# An antibody Fv against the helices and strand edge of PqqD

A helical tyrosine marked the site on coenzyme PQQ synthesis protein D (PqqD) from Clostridium, lying where a nonpolar patch beside a strand met a run of asparagines and glutamates. The binder was an antibody Fv. All structures and binding effects described here were predicted by computation, and none was measured.

Target sequence: MEFQNQQLVKWECNNWYIREDKLIQICTQDGGSVILNPVFSNIWVNINYEITLEELWNKVKDSVTWNQFENTIEELKLYNLIYIIDVEDEFNLIFG

Starting Fv: VH: EVQLVESGPSLVKPSQTLSLTCSVTGDSITINYWNWIRKFPGNKLEFMGYIKYKGKTYYKPSLKSRISITRDTSKNQYFLQLNSVTAEDTATYYCARDGYGDGYLGAGPKYWGQGTSVTVSS VL: DIQMTQTTSSLSASLGDGITISCRASQDILLLLNWYQQKPDGTVKLLIYYASNLLSGVPSRFSGSGSGTDYSLTISNLEQEDIATYFCQQNNDDTPTFGGGTKLEIK

Backbone model:
Amino acid sequence: MEFQNQQLVKWECNNWYIREDKLIQICTQDGGSVILNPVFSNIWVNINYEITLEELWNKVKDSVTWNQFENTIEELKLYNLIYIIDVEDEFNLIFG
Amino acid sequence: EVQLVESGPSLVKPSQTLSLTCSVTGDSITINYWNWIRKFPGNKLEFMGYIKYKGKTYYKPSLKSRISITRDTSKNQYFLQLNSVTAEDTATYYCARDGYGDGYLGAGPKYWGQGTSVTVSS
Amino acid sequence: DIQMTQTTSSLSASLGDGITISCRASQDILLLLNWYQQKPDGTVKLLIYYASNLLSGVPSRFSGSGSGTDYSLTISNLEQEDIATYFCQQNNDDTPTFGGGTKLEIK
Repeated sequence: MEFQNQQLVKWECNNWYIREDKLIQICTQDGGSVILNPVFSNIWVNINYEITLEELWNKVKDSVTWNQFENTIEELKLYNLIYIIDVEDEFNLIFG
Repeated sequence: EVQLVESGPSLVKPSQTLSLTCSVTGDSITINYWNWIRKFPGNKLEFMGYIKYKGKTYYKPSLKSRISITRDTSKNQYFLQLNSVTAEDTATYYCARDGYGDGYLGAGPKYWGQGTSVTVSS
Repeated sequence: DIQMTQTTSSLSASLGDGITISCRASQDILLLLNWYQQKPDGTVKLLIYYASNLLSGVPSRFSGSGSGTDYSLTISNLEQEDIATYFCQQNNDDTPTFGGGTKLEIK
């Protein structure tokens, strides 16, 4: 595990729903949409607005590999579907 | 529309290094997964590895000791090097991009090149 | 590695027929299964992802089904353009693996 700091994972896009096939569909700010595969969908719903990266891994580690988890987090972040903030940075934003 | 074209030698001698290039147009290789997949005589397909954003790589464990996948983002190309080849490495080699750009996150390889045939022989 | 088995290596059928191609995984792959078409000219297309979802532009005569370890591709109303080899592929672990392929010929 390479959790060096406490990091929060947060949904960047809150406009999403569960499809009839149980996959997550996210409606992006530019009017498009993204459909998540079953692994991505499982991880996505376990964020539940916000969660630490370590807690999220602990929730899904019985159903996904570390490589799948890391790839999912990196891709979701890359496409602005989630964002990650250091717990100390969020604390500073509240008091700044 | 994304297009991938494999290029390189069609004949390589045993114990040498196989070097292939994938030239990509219609998309930037700085995002997505960029795969190498090969098809053996007899139609058996084998995933070999990929390179993704920030230059991160993953290799099939059985190939890990002799495979290298790299990229040149300024030329929009990525490369396969396979060391110490034998006749068992004779195959058609494909480069392929995942399906993310079409709104299907995590869907796996969707866009394939036409492949390049490589024979390993004395 | 998860082993993918396509027991039927080749099929022959007539235009307008329906066929089903089977694919079995050595362990549960949680619907993380793709179907690929490779035409005789070498062109490879992804037809179906997540076991049953057709990609945009794929004719509706193609369908996928299955769960757990057992999956199927069904093609109805066969057309000449459907001459190809069809491969299943699991994406449930770190190393994707493919079935051995099923070659479809049309009389």

Numbering runs sequentially along each chain, without an antibody scheme. Binder residues are labelled heavy or light, and all others belong to the target. A script made each design from the template, meaning the best design so far.

## The third loops and the light-chain rim

The first design combined heavy Pro109→Leu with light Pro96→Leu and was predicted to bind worse. Neither proline, in CDR-H3 and CDR-L3 respectively, had steadily touched the target, and the variant could not be placed reliably. Proline restricts the backbone, so one or both may have supported loop shape.

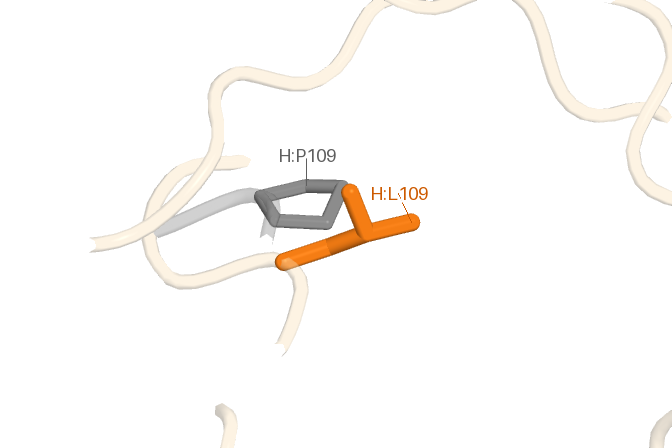
Heavy Pro109→Leu, with no target residue near enough to draw; close-ups show old side chains in gray, new ones in orange and target residues in blue. Here and below, any dashes link polar atoms that lie close in one sampled model; only those that persist from model to model count as bonds in the text.

Light Leu32→Met with light Asp94→His left computed binding about level. In CDR-L1, methionine extended leucine's contact with Pro38 to Asn37 and Val39. In CDR-L3, histidine gave up aspartate's hydrogen bonds to Thr65 and Asn67, while heavy Tyr50 and heavy Lys52 lost theirs to Asn71. Gains and losses may have cancelled, and the template stayed.

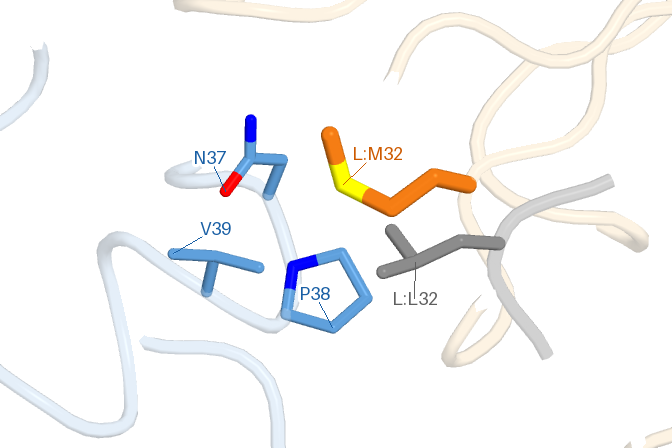
Light Leu32→Met beside target Asn37, Pro38 and Val39.

With heavy Pro109→Leu, light Asn92→Leu and light Pro96→Leu, the modelled interaction got weaker. Light Asn92 had made a backbone hydrogen bond to Gln68, but its replacement's contacts were uncertain. The proline substitutions had already been unfavorable without it.

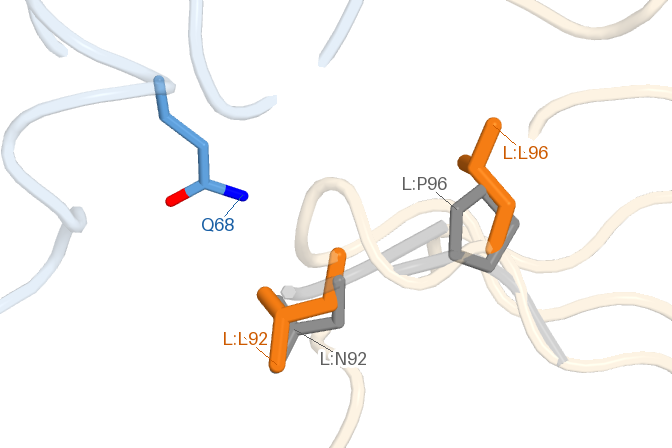
Light Asn92→Leu and light Pro96→Leu, laid onto the template's pose, with target Gln68.

Heavy Lys52→Arg, heavy Leu105→Met and light Asp94→Arg were together computed to be unfavorable. Heavy Lys52 had hydrogen-bonded to Asn71 and formed a salt bridge with Glu74. Heavy Leu105 had nestled among Val34, Leu36, Phe40 and Tyr79. No dependable pose emerged, so altered fit at these sites could not be separated from the charge reversal in CDR-L3.

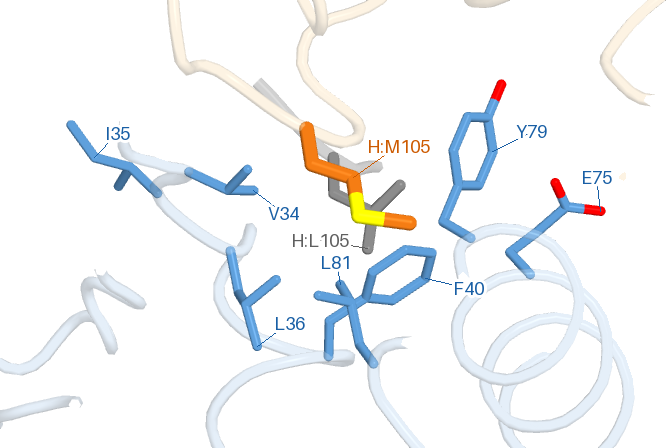
Heavy Leu105→Met among target residues including Val34, Leu36, Phe40 and Tyr79.

## Heavy-chain aromatics along the polar helix

Heavy Tyr53→His and heavy Tyr58→Phe, both in CDR-H2, raised computed binding, and this design became the template. Histidine preserved the hydrogen bond and packing with Glu74. Phenylalanine settled against Asn67, which tyrosine had only grazed, and light Asp94 gained packing on Thr65. Closer seating on the helix may explain the gain, though neither substitution was tested alone.

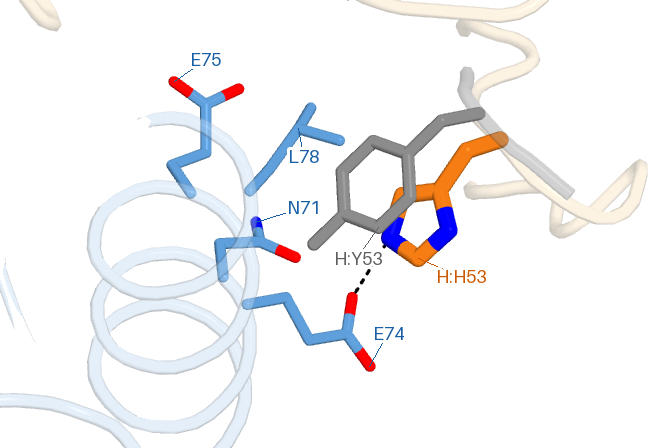
Heavy Tyr53→His with target Asn71, Glu74, Glu75 and Leu78.

Heavy Tyr50→Leu alone was predicted to bind worse. This CDR-H2 tyrosine had hydrogen-bonded to Asn67 and Asn71. The variant's placement was uncertain, but leucine's shorter, nonpolar side chain cannot make those bonds, which probably mattered.

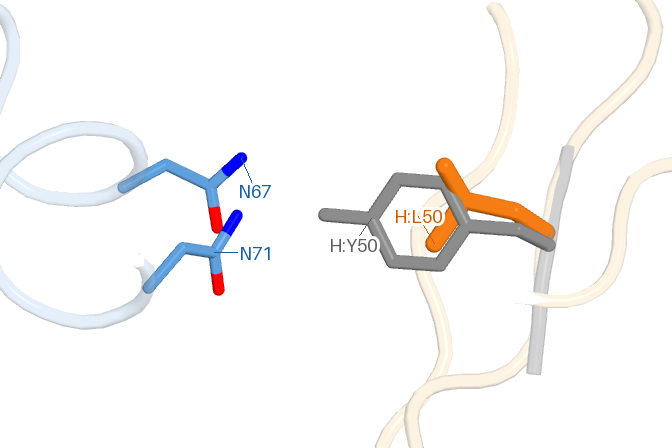
Heavy Tyr50→Leu, laid onto the template's pose, with target Asn67 and Asn71.

After heavy Tyr33→Ala and light Asn53→Asp, computed binding went down. The CDR-H1 tyrosine had packed against and hydrogen-bonded to Asn71 and Glu75, while the CDR-L2 asparagine had brushed Arg19 and Asp21. Lost packing or new negative charge near Asp21 could have been responsible, but there was no trustworthy pose to inspect.

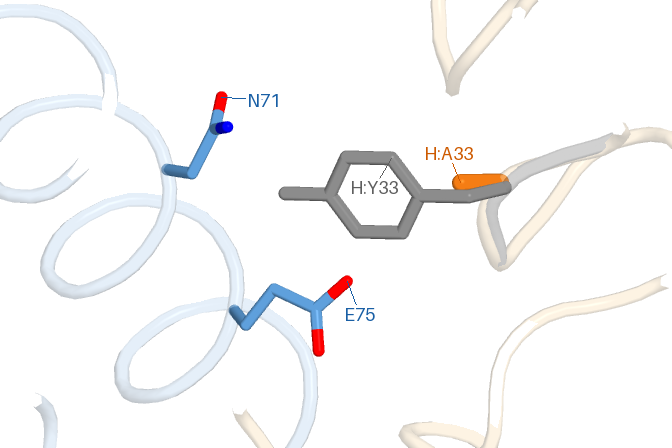
Heavy Tyr33→Ala, laid onto the template's pose, with target Asn71 and Glu75.

## The light chain around target Pro38 and Gln68

Light Leu32→Lys with light Asp93→Glu made the modelled interaction much weaker. Leucine had rested on Pro38, whereas aspartate had scarcely reached Gln68. The new contacts were unresolved; a charge beside the nonpolar proline ring was a plausible cause.

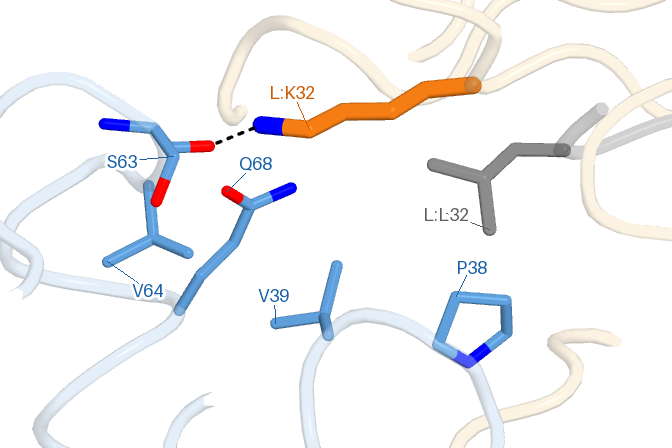
Light Leu32→Lys with target Pro38, Val39, Ser63, Val64 and Gln68.

Heavy Tyr33→Thr with light Tyr50→Ile was computed to be roughly neutral and was not kept. Threonine retained only a glancing contact with Glu75, while isoleucine held Leu23 and Pro38 and added Asn37. Heavy His53 replaced heavy Ile31 against Leu78, and heavy Lys56 lost its salt bridge to Glu74. The CDR-H1 ring was thus dispensable in this combination.

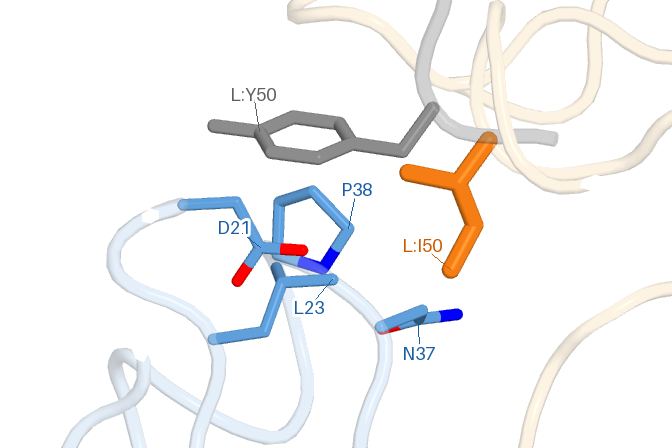
Light Tyr50→Ile with target Asp21, Leu23, Asn37 and Pro38.

Light Leu32→Phe by itself lowered computed binding. Leucine's contact with Pro38 gave way to an ill-defined complex. Since flexible methionine had been tolerated in a paired design, the rigid ring may have been too bulky.

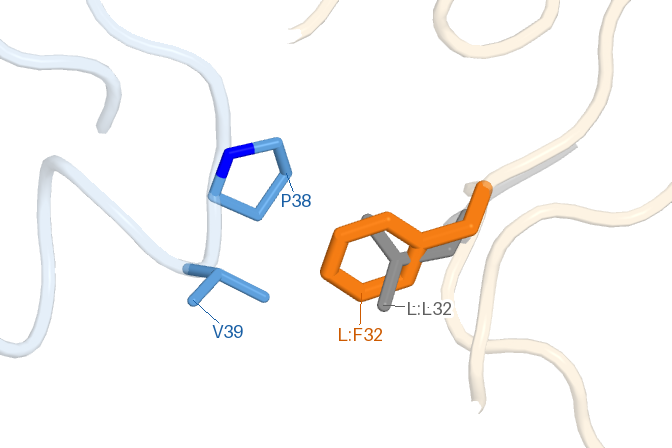
Light Leu32→Phe beside target Pro38 and Val39.

Light Asn91→Leu made little difference to predicted binding, and the template stood. Old and new side chains alike only skimmed Gln68, consistent with a peripheral position.

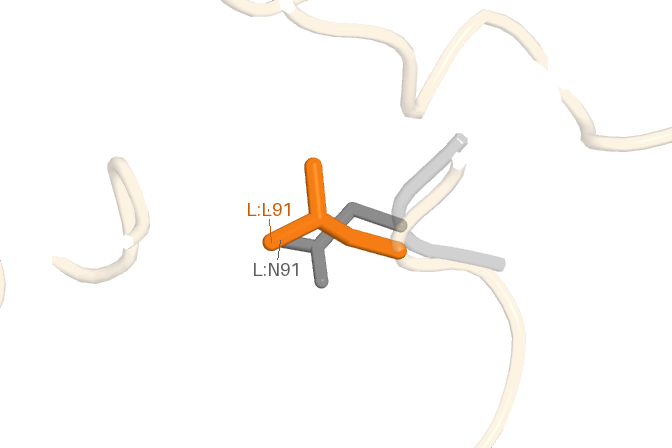
Light Asn91→Leu, with no target residue near enough to draw.

## CDR-H3 at the strand edge

Heavy Gly103→Ala with light Tyr49→Leu left the modelled interaction essentially unchanged, and neither was carried forward. Alanine preserved the main-chain hydrogen bond with Ile35. The light framework position lost its faint touch on Ile35, while light Tyr50 gained packing on Asn37 and light Asn53 a hydrogen bond to Arg19.

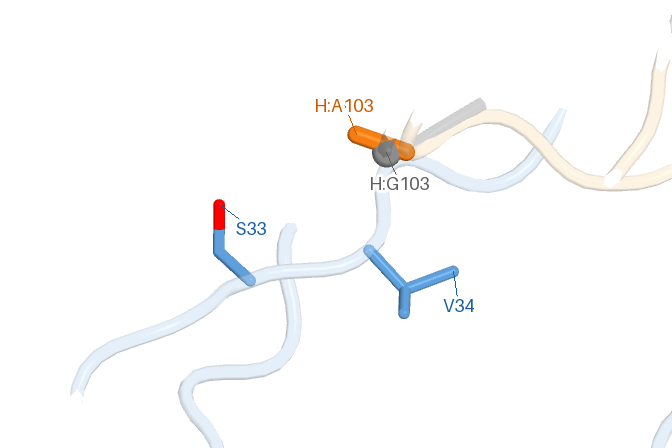
Heavy Gly103→Ala beside target Ser33 and Val34.

The design with heavy Leu105→Pro and light Asp94→Leu was predicted to bind far worse. Besides covering the nonpolar patch, heavy Leu105 had paired its backbone with those of Ile35 and Asn37. Proline lacks an amide hydrogen and could have disrupted both roles. The light-chain leucine also could not reproduce aspartate's hydrogen bond to Thr65. Without a reliable pose, both explanations remained inferences.

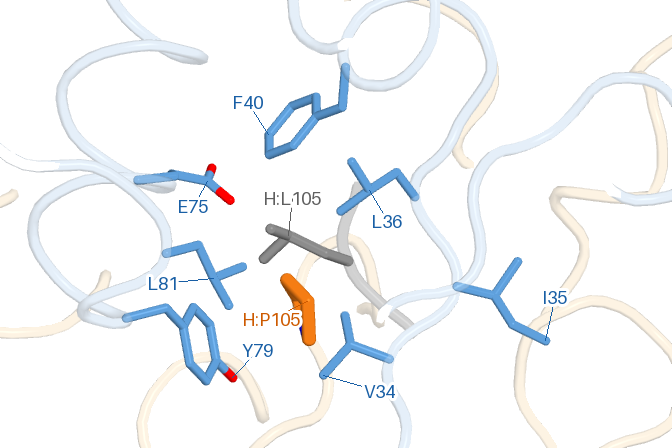
Heavy Leu105→Pro with target residues including Val34, Ile35, Leu36, Phe40 and Tyr79.

Heavy Tyr50→Asn, heavy Gly103→Ala and light Tyr50→Ile sent computed binding sharply down. The complex was poorly defined, but the latter two substitutions had each appeared in neutral designs. Suspicion therefore fell on losing heavy Tyr50, as asparagine was probably too short to reach Asn67 and Asn71.

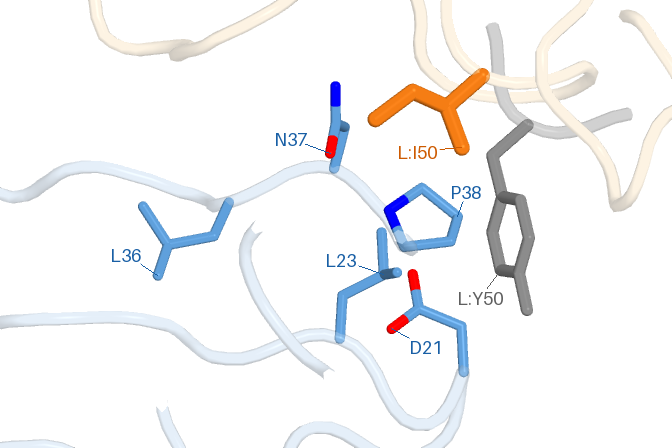
Light Tyr50→Ile with target Asp21, Leu23, Leu36, Asn37 and Pro38.

With heavy Tyr100→Asn alone, the modelled interaction got much stronger, giving a new template. Tyrosine had simply leaned on Tyr79. Asparagine kept that packing and added a hydrogen bond to Glu75 and a backbone hydrogen bond with Tyr79. Light Tyr50 also gained packing on Leu36 and Asn37 and bonded to the Asn37 backbone. A compact amide apparently suited the acidic border of the patch better than a large ring.

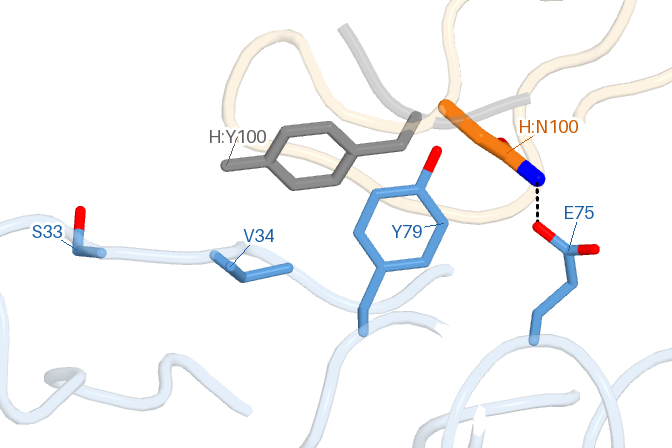
Heavy Tyr100→Asn with target Ser33, Val34, Glu75 and Tyr79.

## CDR-L2 and the first loops

Light Leu30→Ile, light Ala51→Gly and light Asn53→Leu were computed to be favorable, and all entered the template. Light Leu53 lay against Ile35, replacing asparagine's marginal contacts with Arg19 and Asp21. Light Ile30 grazed Val39 as well as Pro38, and light position 51 still made no steady contact. Heavy Tyr33 regained a hydrogen bond to Glu75, although heavy Asn100 lost its Tyr79 contacts and light Tyr50 left Leu36. Nonpolar cover for Ile35 may have helped, but was not isolated.

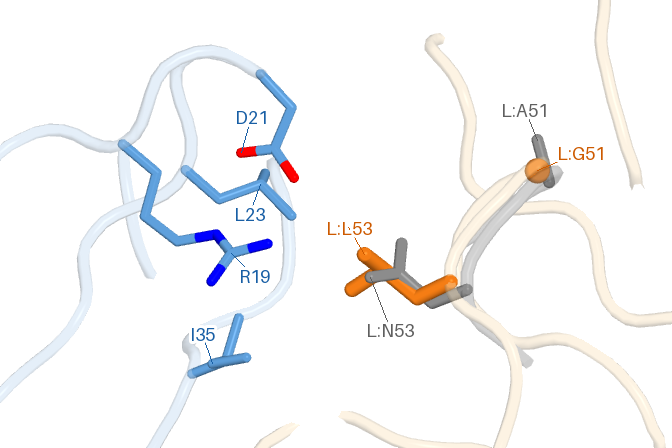
Light Asn53→Leu and light Ala51→Gly with target Arg19, Asp21, Leu23 and Ile35.

Heavy Tyr33→Phe with light Tyr50→Phe was predicted to bind better and was kept. Heavy Phe33 stayed against Asn71 and Glu75 without the hydrogen bond to Glu75. Light Phe50 retained Leu23 and Asn37 and exchanged Pro38 for Ile35 and Leu36. At Asn67, heavy Tyr50 recovered a hydrogen bond and heavy Phe58 its packing. Neither removed hydroxyl seemed necessary, though each substitution's share of the gain was unknown.

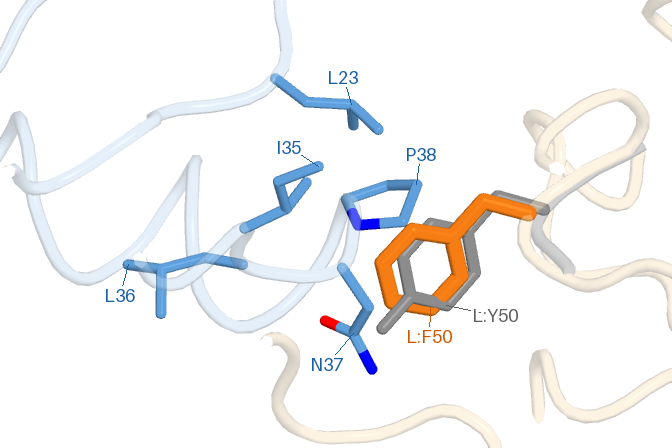
Light Tyr50→Phe with target Leu23, Ile35, Leu36, Asn37 and Pro38.

## The whole interface

That design was the best overall, predicted to bind far better than the start through a confidently modelled interface. It carried heavy Phe33, His53, Phe58 and Asn100, and light Ile30, Phe50, Gly51 and Leu53.

Final Fv: VH: EVQLVESGPSLVKPSQTLSLTCSVTGDSITINFWNWIRKFPGNKLEFMGYIKHKGKTFYKPSLKSRISITRDTSKNQYFLQLNSVTAEDTATYYCARDGNGDGYLGAGPKYWGQGTSVTVSS VL: DIQMTQTTSSLSASLGDGITISCRASQDIILLLNWYQQKPDGTVKLLIYFGSLLLSGVPSRFSGSGSGTDYSLTISNLEQEDIATYFCQQNNDDTPTFGGGTKLEIK

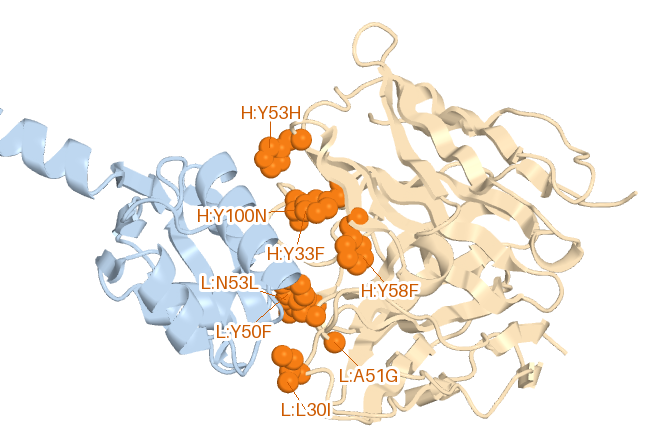
The final complex, with the target pale blue, the binder pale orange and side chains that differ from the start as orange spheres.

The predictions favored a CDR-H3 whose backbone paired with Ile35 and Asn37, with heavy Leu105 on the patch formed by Val34, Leu36, Phe40 and Tyr79. The clearest single gain came from a small amide at heavy position 100, which in the final model bonded to Glu75 and again touched Tyr79.

Along the helix, they favored heavy Tyr50 reaching Asn67 and Asn71, with rings at heavy positions 33, 53 and 58. Heavy Lys52 and heavy Lys56 paired with Glu74, though neither was tested alone. On the light chain, the preferred surface was nonpolar: a moderate aliphatic side chain at position 32 against Pro38, with phenylalanine at 50 and leucine at 53 over Ile35.

The predictions argued against shortening heavy Tyr50 or putting phenylalanine at light position 32. On the less direct evidence of combined substitutions, they also disfavored lysine at light position 32, replacing heavy Leu105, and removing heavy Pro109 and light Pro96 together.